# Binder Edits Against a Nucleotidyltransferase: Worked Problems

The target is a nucleotidyltransferase; the sequence shown may be one domain of it.

Target sequence: MSVSENFKTFCSNLRMSDTVVSNVQYRYKRITKQLNADFRDLNSDTAYSLYVGSYGRGTAIHVSDIDMIIELPYSVYEKYDNHSGNGQTALLQAVRDSIKKTYSTTHIRGDGQVVQLNFDDGICYEIVPGFINKDKESFTYPDTNDGGSWKVTKPRAEINELKNGDALWNNNLRRLCRMARAWKDKWNVPMGGLLIDTLAYNFMKQWEYRDKSYIYYDWMSRDFFKYLKDQDSEQEYWLAVGSGQYVYRKGNFEYKALRCYNISLEAIEHQSNDKNWSANQKWREIYGTKFPD

Starting binder, the first baseline: RDLRDVIRRVENAFDRVRERFRSDPSVSEIKFRRMLNLKREFRELARDVRREDDDRKRRSLIQRLESFVFELKALFDDDDDDDDYFFR

Every structure and outcome here is computed by a structure prediction model, and none has been tested by experiment.

## Round 1

What happens when K57->D, Q63->P and A74->V, all in the binder's helix 3, are made together?

Prediction: The edited design is predicted to bind worse, so the baseline stays. Q63 hydrogen-bonds to the target's D274, and P63 has no steady contact. Binder residue 74 packs on the target's K8 as alanine and as valine, while residue 57 touches nothing steadily in either form. The lost hydrogen bond may matter, since proline's side chain cannot form one, but the three edits are not separated.

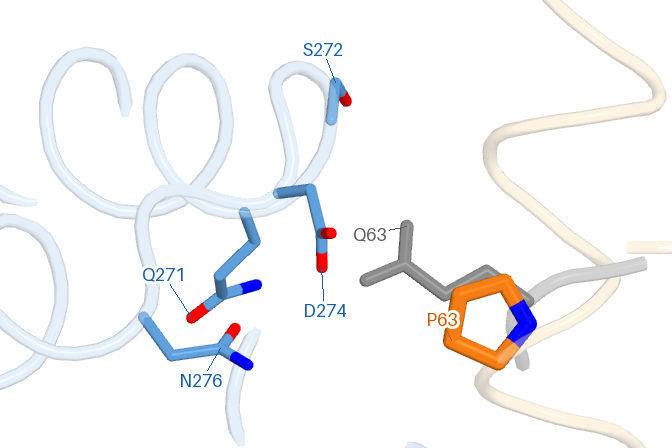
Close-up of Q63->P, with the old side chain in gray, the new one in orange and the target's Q271, S272, D274 and N276 in blue. Throughout, dashed lines are the polar contacts of just the one model drawn; only those that persist from model to model count as bonds in the text.

## Round 2

Now R64->K in helix 3 is paired with D83->E in the loop near the binder's C-terminal end. Does the pair help?

Prediction: The modelled interface improves, and both edits join the baseline. K64 keeps everything R64 has: a salt bridge with the target's D218, a hydrogen bond to the backbone of I215, and packing on I215, Y216 and W219. Residue 83 makes only slight contact with the target's N171 and R174, before and after. The listed contacts therefore don't explain the gain.

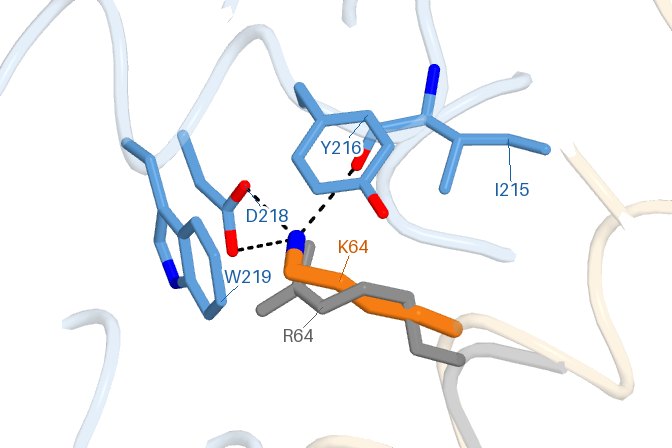
Close-up of R64->K with the target's I215, Y216, D218 and W219.

## Round 3

F68->L swaps one hydrophobic side chain for another in helix 3. How does the design fare?

Prediction: The modelled interaction is about as strong as before, and the baseline is kept. Both F68 and L68 pack on the target's I215. Elsewhere, the binder's R40 gains a salt bridge with D211 but sits close to the like charge of K212, and E41 no longer packs on S213. Leucine is probably greasy enough to do phenylalanine's job here.

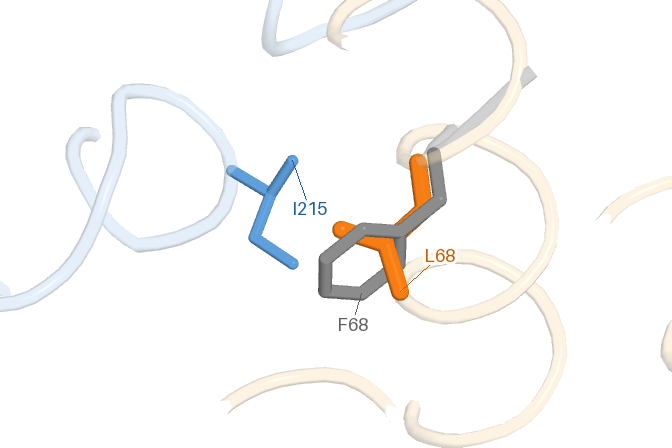
Close-up of F68->L with the target's I215.

## Round 4

In the C-terminal loop, F86->P replaces a large aromatic ring with a compact, rigid residue. Is that a good trade?

Prediction: By the model, the design is more likely to bind, and P86 enters the baseline. F86 packs on the target's Y55 and G58; P86 packs on M16, V21 and Y55. The neighboring Y85 also gains a hydrogen bond from its side chain to the backbone of M16. Proline's stiffness may help hold the loop in place, though the contacts alone can't show that.

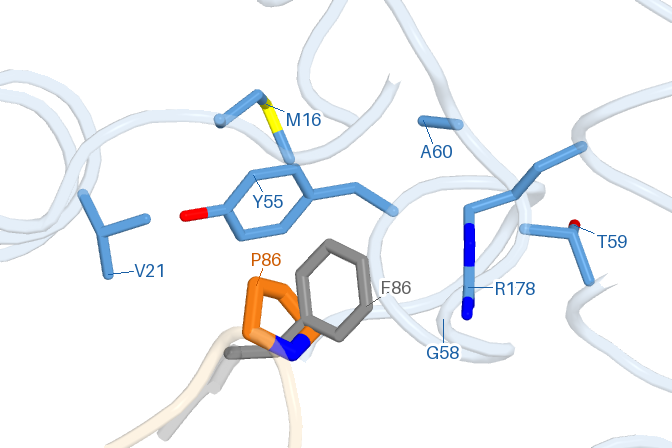
Close-up of F86->P with the target's M16, V21, Y55, G58, T59, A60 and R178.

## Round 5

Three edits arrive together: R1->F at the start of the chain, and R56->Q and E71->K in helix 3. What does the model make of them?

Prediction: The design is predicted to bind far worse, and the baseline stands. The model no longer settles on a reliable placement, so there are no new contacts to read. In the baseline, R56 forms a salt bridge with the target's E269, and E71 hydrogen-bonds to S4 and packs on S4, Y214 and I215; R1 has no steady contact. Uncharged glutamine cannot replace the salt bridge, which may contribute, but no single edit can be blamed.

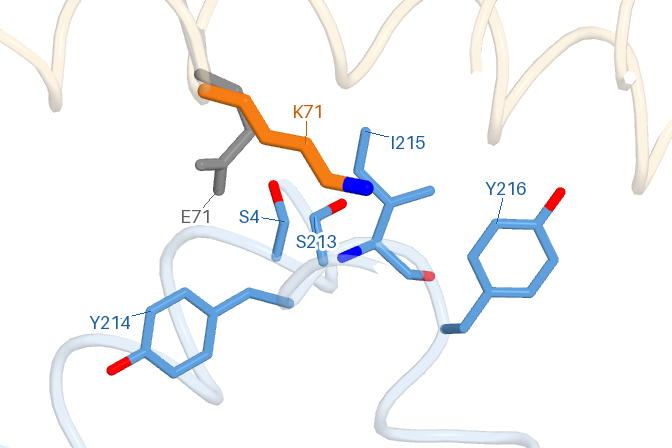
Close-up of E71->K, laid onto the earlier design's pose, with the target's S4, S213, Y214, I215 and Y216.

## Round 6

What if E44->W in helix 2, K64->F in helix 3 and F87->M in the C-terminal loop are combined?

Prediction: The modelled interface deteriorates badly, again without a trustworthy pose, and none of the three is kept. In the baseline, E44 pairs with the target's K212 and K64 with D218, while F87 packs on Y51, Y55 and G56. Tryptophan and phenylalanine carry no charge, so both salt bridges would have to go, a likely part of the problem.

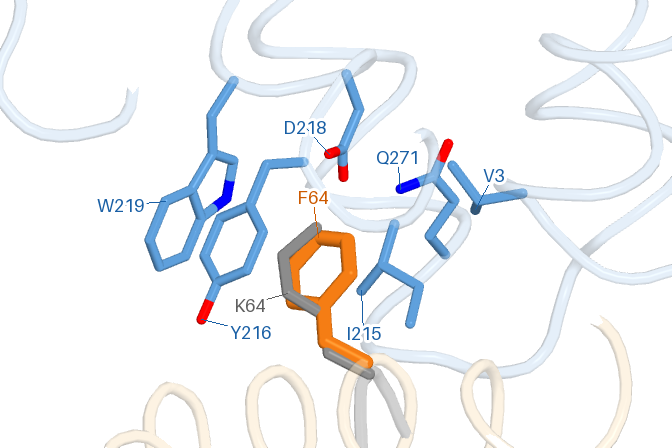
Close-up of K64->F, laid onto the earlier design's pose, with the target's V3, I215, Y216, D218, W219 and Q271.

## Round 7

K64->Y returns to the same helix 3 position with a ring that can also hydrogen-bond. It comes with D80->N in the loop. Is tyrosine a better fit?

Prediction: The design is predicted to bind much more weakly, and the baseline is unchanged. Y64 packs on the target's I215, D218 and W219 and hydrogen-bonds to D218 and W219, but the salt bridge with D218 and the hydrogen bond to the backbone of I215 are gone. Residue 80 has no steady contact either way, and the binder's D84 gains a salt bridge with K163. Tyrosine's lack of positive charge beside D218 is a plausible cause.

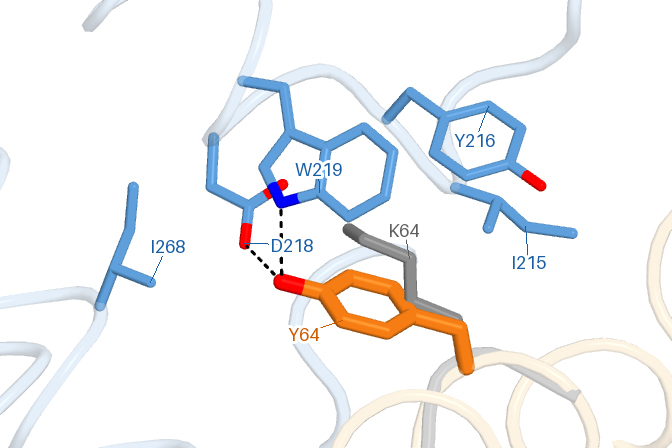
Close-up of K64->Y with the target's I215, Y216, D218, W219 and I268.

## Round 8

E71->Y puts an aromatic side chain in helix 3, and R88->P changes the binder's last residue. Better or worse?

Prediction: The modelled interaction gets far weaker, and neither edit is carried forward. E71 hydrogen-bonds to the target's S4 and packs on S4, Y214 and I215; Y71 packs on Y214 alone. Residue 88 makes only slight contacts in both forms. Two hydrogen bonds elsewhere also vanish, from the binder's Q63 to the backbone of Q271 and from Y85 to the backbone of M16. The loss may reflect this wider loosening, but the pair is not separated.

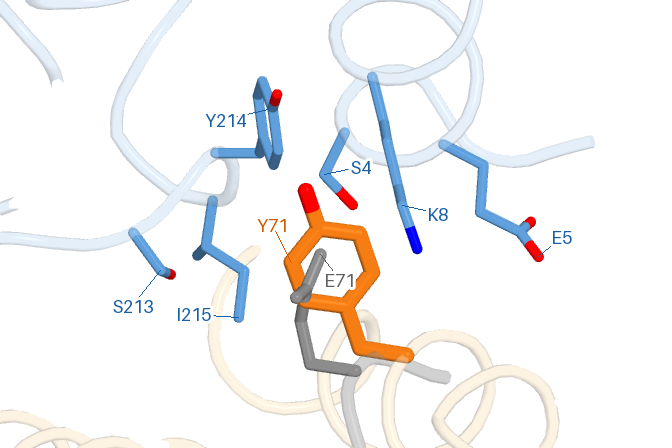
Close-up of E71->Y with the target's S4, E5, K8, S213, Y214 and I215.

## Round 9

Consider E41->R in helix 2, E71->M in helix 3 and Y85->D in the C-terminal loop, all at once. What follows?

Prediction: By the model, this design is far less likely to bind, and the baseline remains. No dependable pose emerges. In the baseline, E41 packs on the target's K212, S213 and Y216 and hydrogen-bonds to S213 and its backbone; E71 contacts S4, Y214 and I215; Y85 packs on R15 and R178 and hydrogen-bonds to the backbone of M16. R41 would bring a positive charge toward K212, which probably hurts, though the other edits may too.

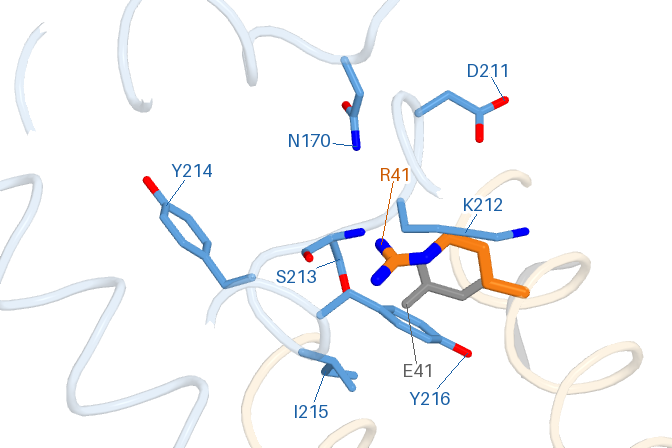
Close-up of E41->R, laid onto the earlier design's pose, with the target's N170, D211, K212, S213, Y214, I215 and Y216.

## Round 10

Two loop edits, E83->R and P86->A, are tried together. Does the loop tolerate them?

Prediction: The design is predicted to bind about equally well, so the baseline stays. The backbone of residue 83 switches its hydrogen bond from the target's R174 to R15. P86 packs on M16, V21 and Y55, whereas A86 packs on Y51. The binder's D81, D82 and D84 gain contacts with R15, N171 and K163 respectively, while Y85 loses R178 and F87 loses Y51 and Y55. Gains and losses may roughly cancel.

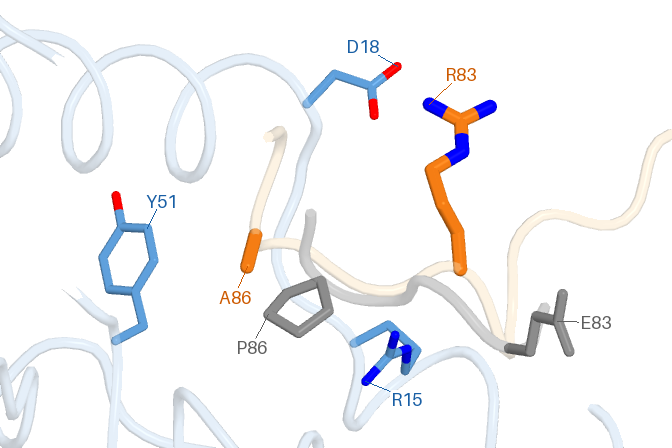
Close-up of P86->A and E83->R, with the old binder laid onto the new pose, and the target's R15, D18 and Y51.

## Round 11

E41->N in helix 2 trades a charged side chain for a neutral, shorter one, and F68->I comes along in helix 3. What is the result?

Prediction: The modelled interface becomes far worse, and both edits are dropped. N41 keeps its packing on the target's K212 and its hydrogen bond to S213, but loses the bond to S213's backbone and the packing on S213 and Y216. I68 still packs on I215, though the binder's K64 and S67 no longer do. N37 gains hydrogen bonds to N170 and the backbone of D211, and R34 lies near the like-charged R175. Asparagine's missing negative charge near K212 may be part of the cause.

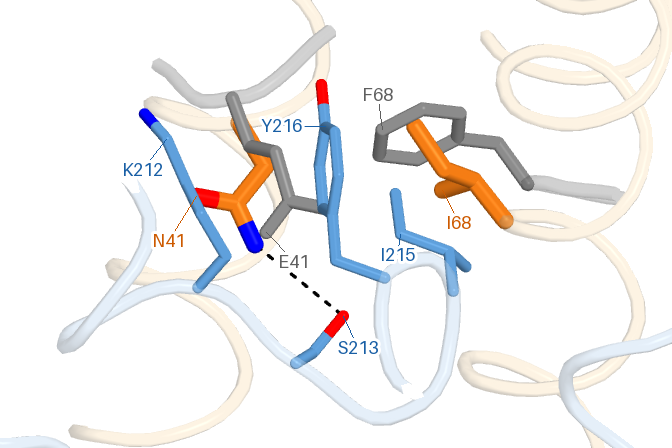
Close-up of E41->N and F68->I with the target's K212, S213, I215 and Y216.

## Round 12

R56->Q in helix 3 is tried again, now with Y85->M in the C-terminal loop. Does this version hold up?

Prediction: It is predicted to bind far more weakly, and the baseline is retained. Q56 hydrogen-bonds to the target's S272 in place of R56's salt bridge with E269. M85 has no steady contact, so the packing on R15 and R178 and the bond to M16's backbone are lost. F87 also stops packing on G56, while D84 gains a salt bridge with R174. Methionine lacks tyrosine's hydroxyl and ring, a possible reason, but either edit could be responsible.

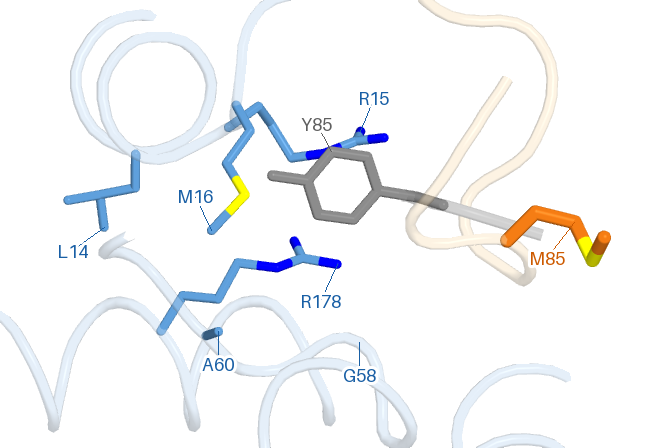
Close-up of Y85->M with the target's L14, R15, M16, G58, A60 and R178.

## Round 13

F70->H stands alone in helix 3, exchanging one ring for a smaller, more polar one. How much does it matter?

Prediction: A great deal: the modelled interaction gets far weaker, and F70 stays. H70 still packs on the target's E5 and adds S2, so its own contacts don't explain the drop. The losses lie elsewhere: Q63's hydrogen bonds to D274 and the backbone of Q271, and S67's packing on I215. Histidine's greater polarity may suit this spot poorly.

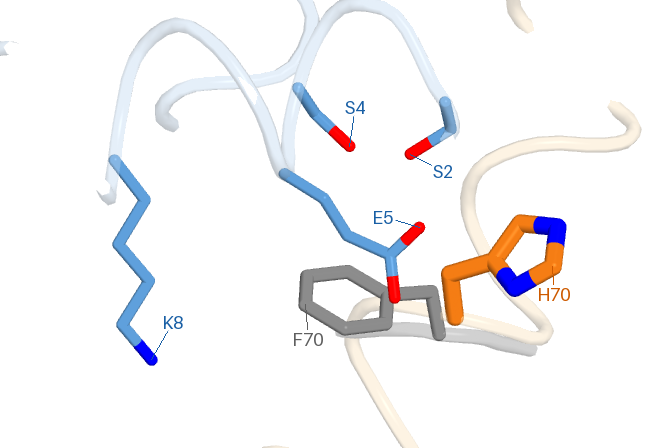
Close-up of F70->H with the target's S2, S4, E5 and K8.

## Round 14

S60->R and E71->F in helix 3 are joined by D79->P in the loop that follows. What does the trio do?

Prediction: The design is predicted to bind more tightly, and all three edits enter the baseline. S60 makes only slight contact with the target's S272; R60 packs on I268 and S272, hydrogen-bonds to S272 and forms a salt bridge with E269. F71 gives up E71's hydrogen bond to S4 but packs on S4, K8, Y214 and I215. Residue 79 has no steady contact, while the binder's D78 gains a salt bridge with K8 and E83 a hydrogen bond to N171. The new charge pairing at residue 60 probably helps, but the edits' shares are unknown.

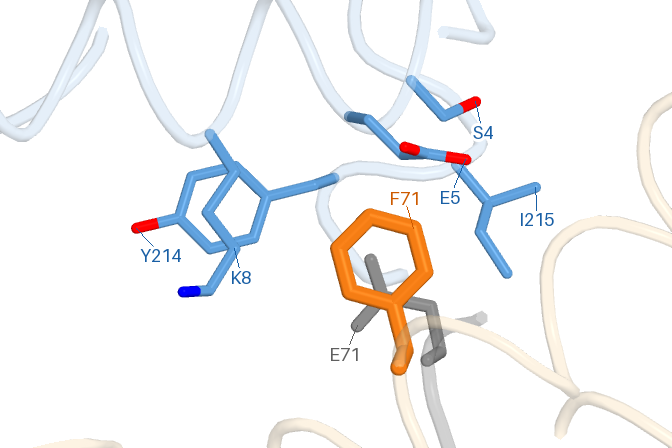
Close-up of E71->F with the target's S4, E5, K8, Y214 and I215.

## Round 15

D78->L is a single edit in the loop after helix 3. Can a hydrophobic residue serve here?

Prediction: The design is predicted to bind far worse, and D78 stays in the baseline. D78 forms a salt bridge with the target's K8; with L78 the model finds no pose it can trust. Leucine cannot pair with a lysine's charge, which may be why, although losing one salt bridge hardly accounts for so large a drop.

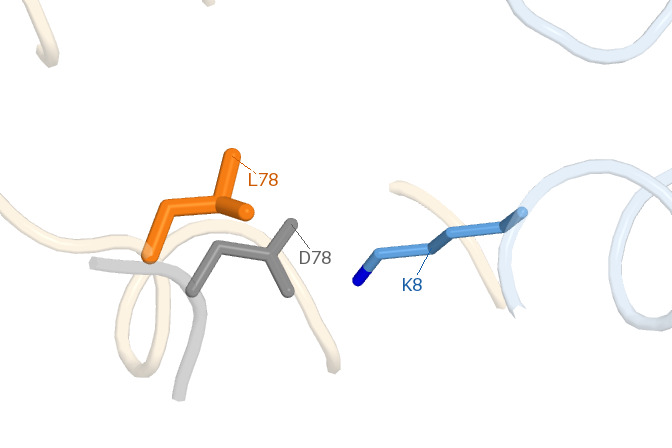
Close-up of D78->L with the target's K8.

## Round 16

Finally in this round, R1->P changes the binder's first residue by itself. Does the end of the chain matter?

Prediction: The modelled interface is about as good as before, so the baseline keeps R1. R1 forms a salt bridge with the target's D274, and P1 makes no steady contact. That contact seems to add little, perhaps because a chain end is often flexible.

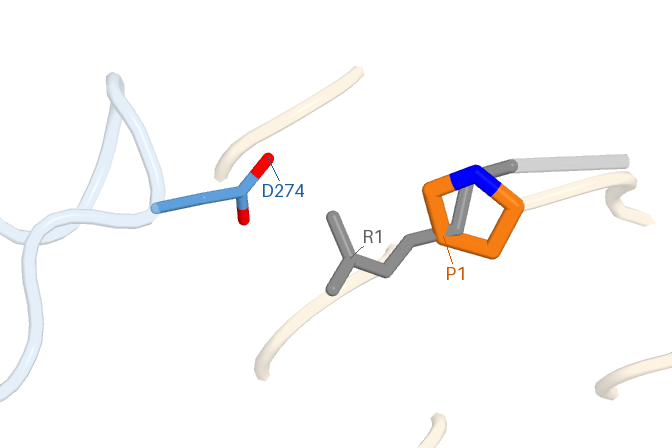
Close-up of R1->P with the target's D274.

## The Best Design

The best design overall is the baseline set in round 14. It carries S60->R, R64->K, E71->F, D79->P, D83->E and F86->P, and is predicted to bind far better than the starting binder.

Final binder sequence: RDLRDVIRRVENAFDRVRERFRSDPSVSEIKFRRMLNLKREFRELARDVRREDDDRKRRRLIQKLESFVFFLKALFDDPDDDEDYPFR

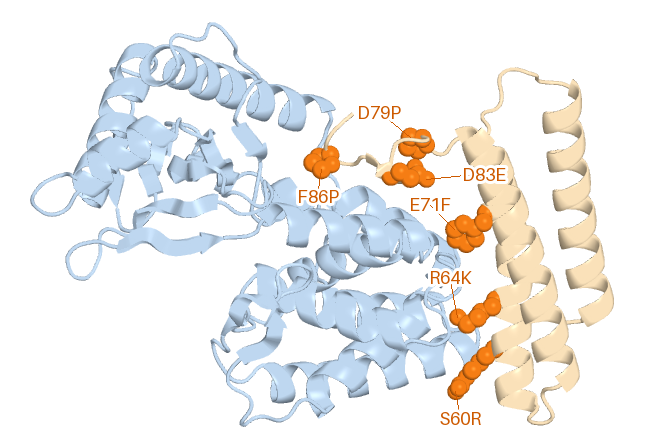
The whole final complex, with the target in pale blue, the binder in pale orange and the side chains that differ from the start as orange spheres.

## What This Target Wants From a Binder

The predictions favor matching charges across the interface. Acids suit binder positions 41 and 44, near the target's K212, and position 78, opposite K8. Only the loss at 78 is isolated; the edits at 41 and 44 fail in company. Basic residues suit 56 and 60, facing E269, and 64, facing D218. At 64, arginine and lysine make the same contacts, while phenylalanine and tyrosine appear only in failing combinations.

Helix 3 also needs hydrophobic side chains. Position 68 accepts leucine about as well as phenylalanine, and position 70 favors phenylalanine clearly over histidine. At 71, phenylalanine belongs to a winning trio, whereas lysine, tyrosine and methionine appear only in losing groups, so its value is likely but unproven. Q63 is worth keeping for its hydrogen bonds.

In the C-terminal loop, proline at 86 beats phenylalanine, and Y85 looks worth keeping, though its replacements were never tried alone. The first residue appears free to vary. What the predictions advise against is removing or reversing a paired charge, or placing a more polar ring at position 70.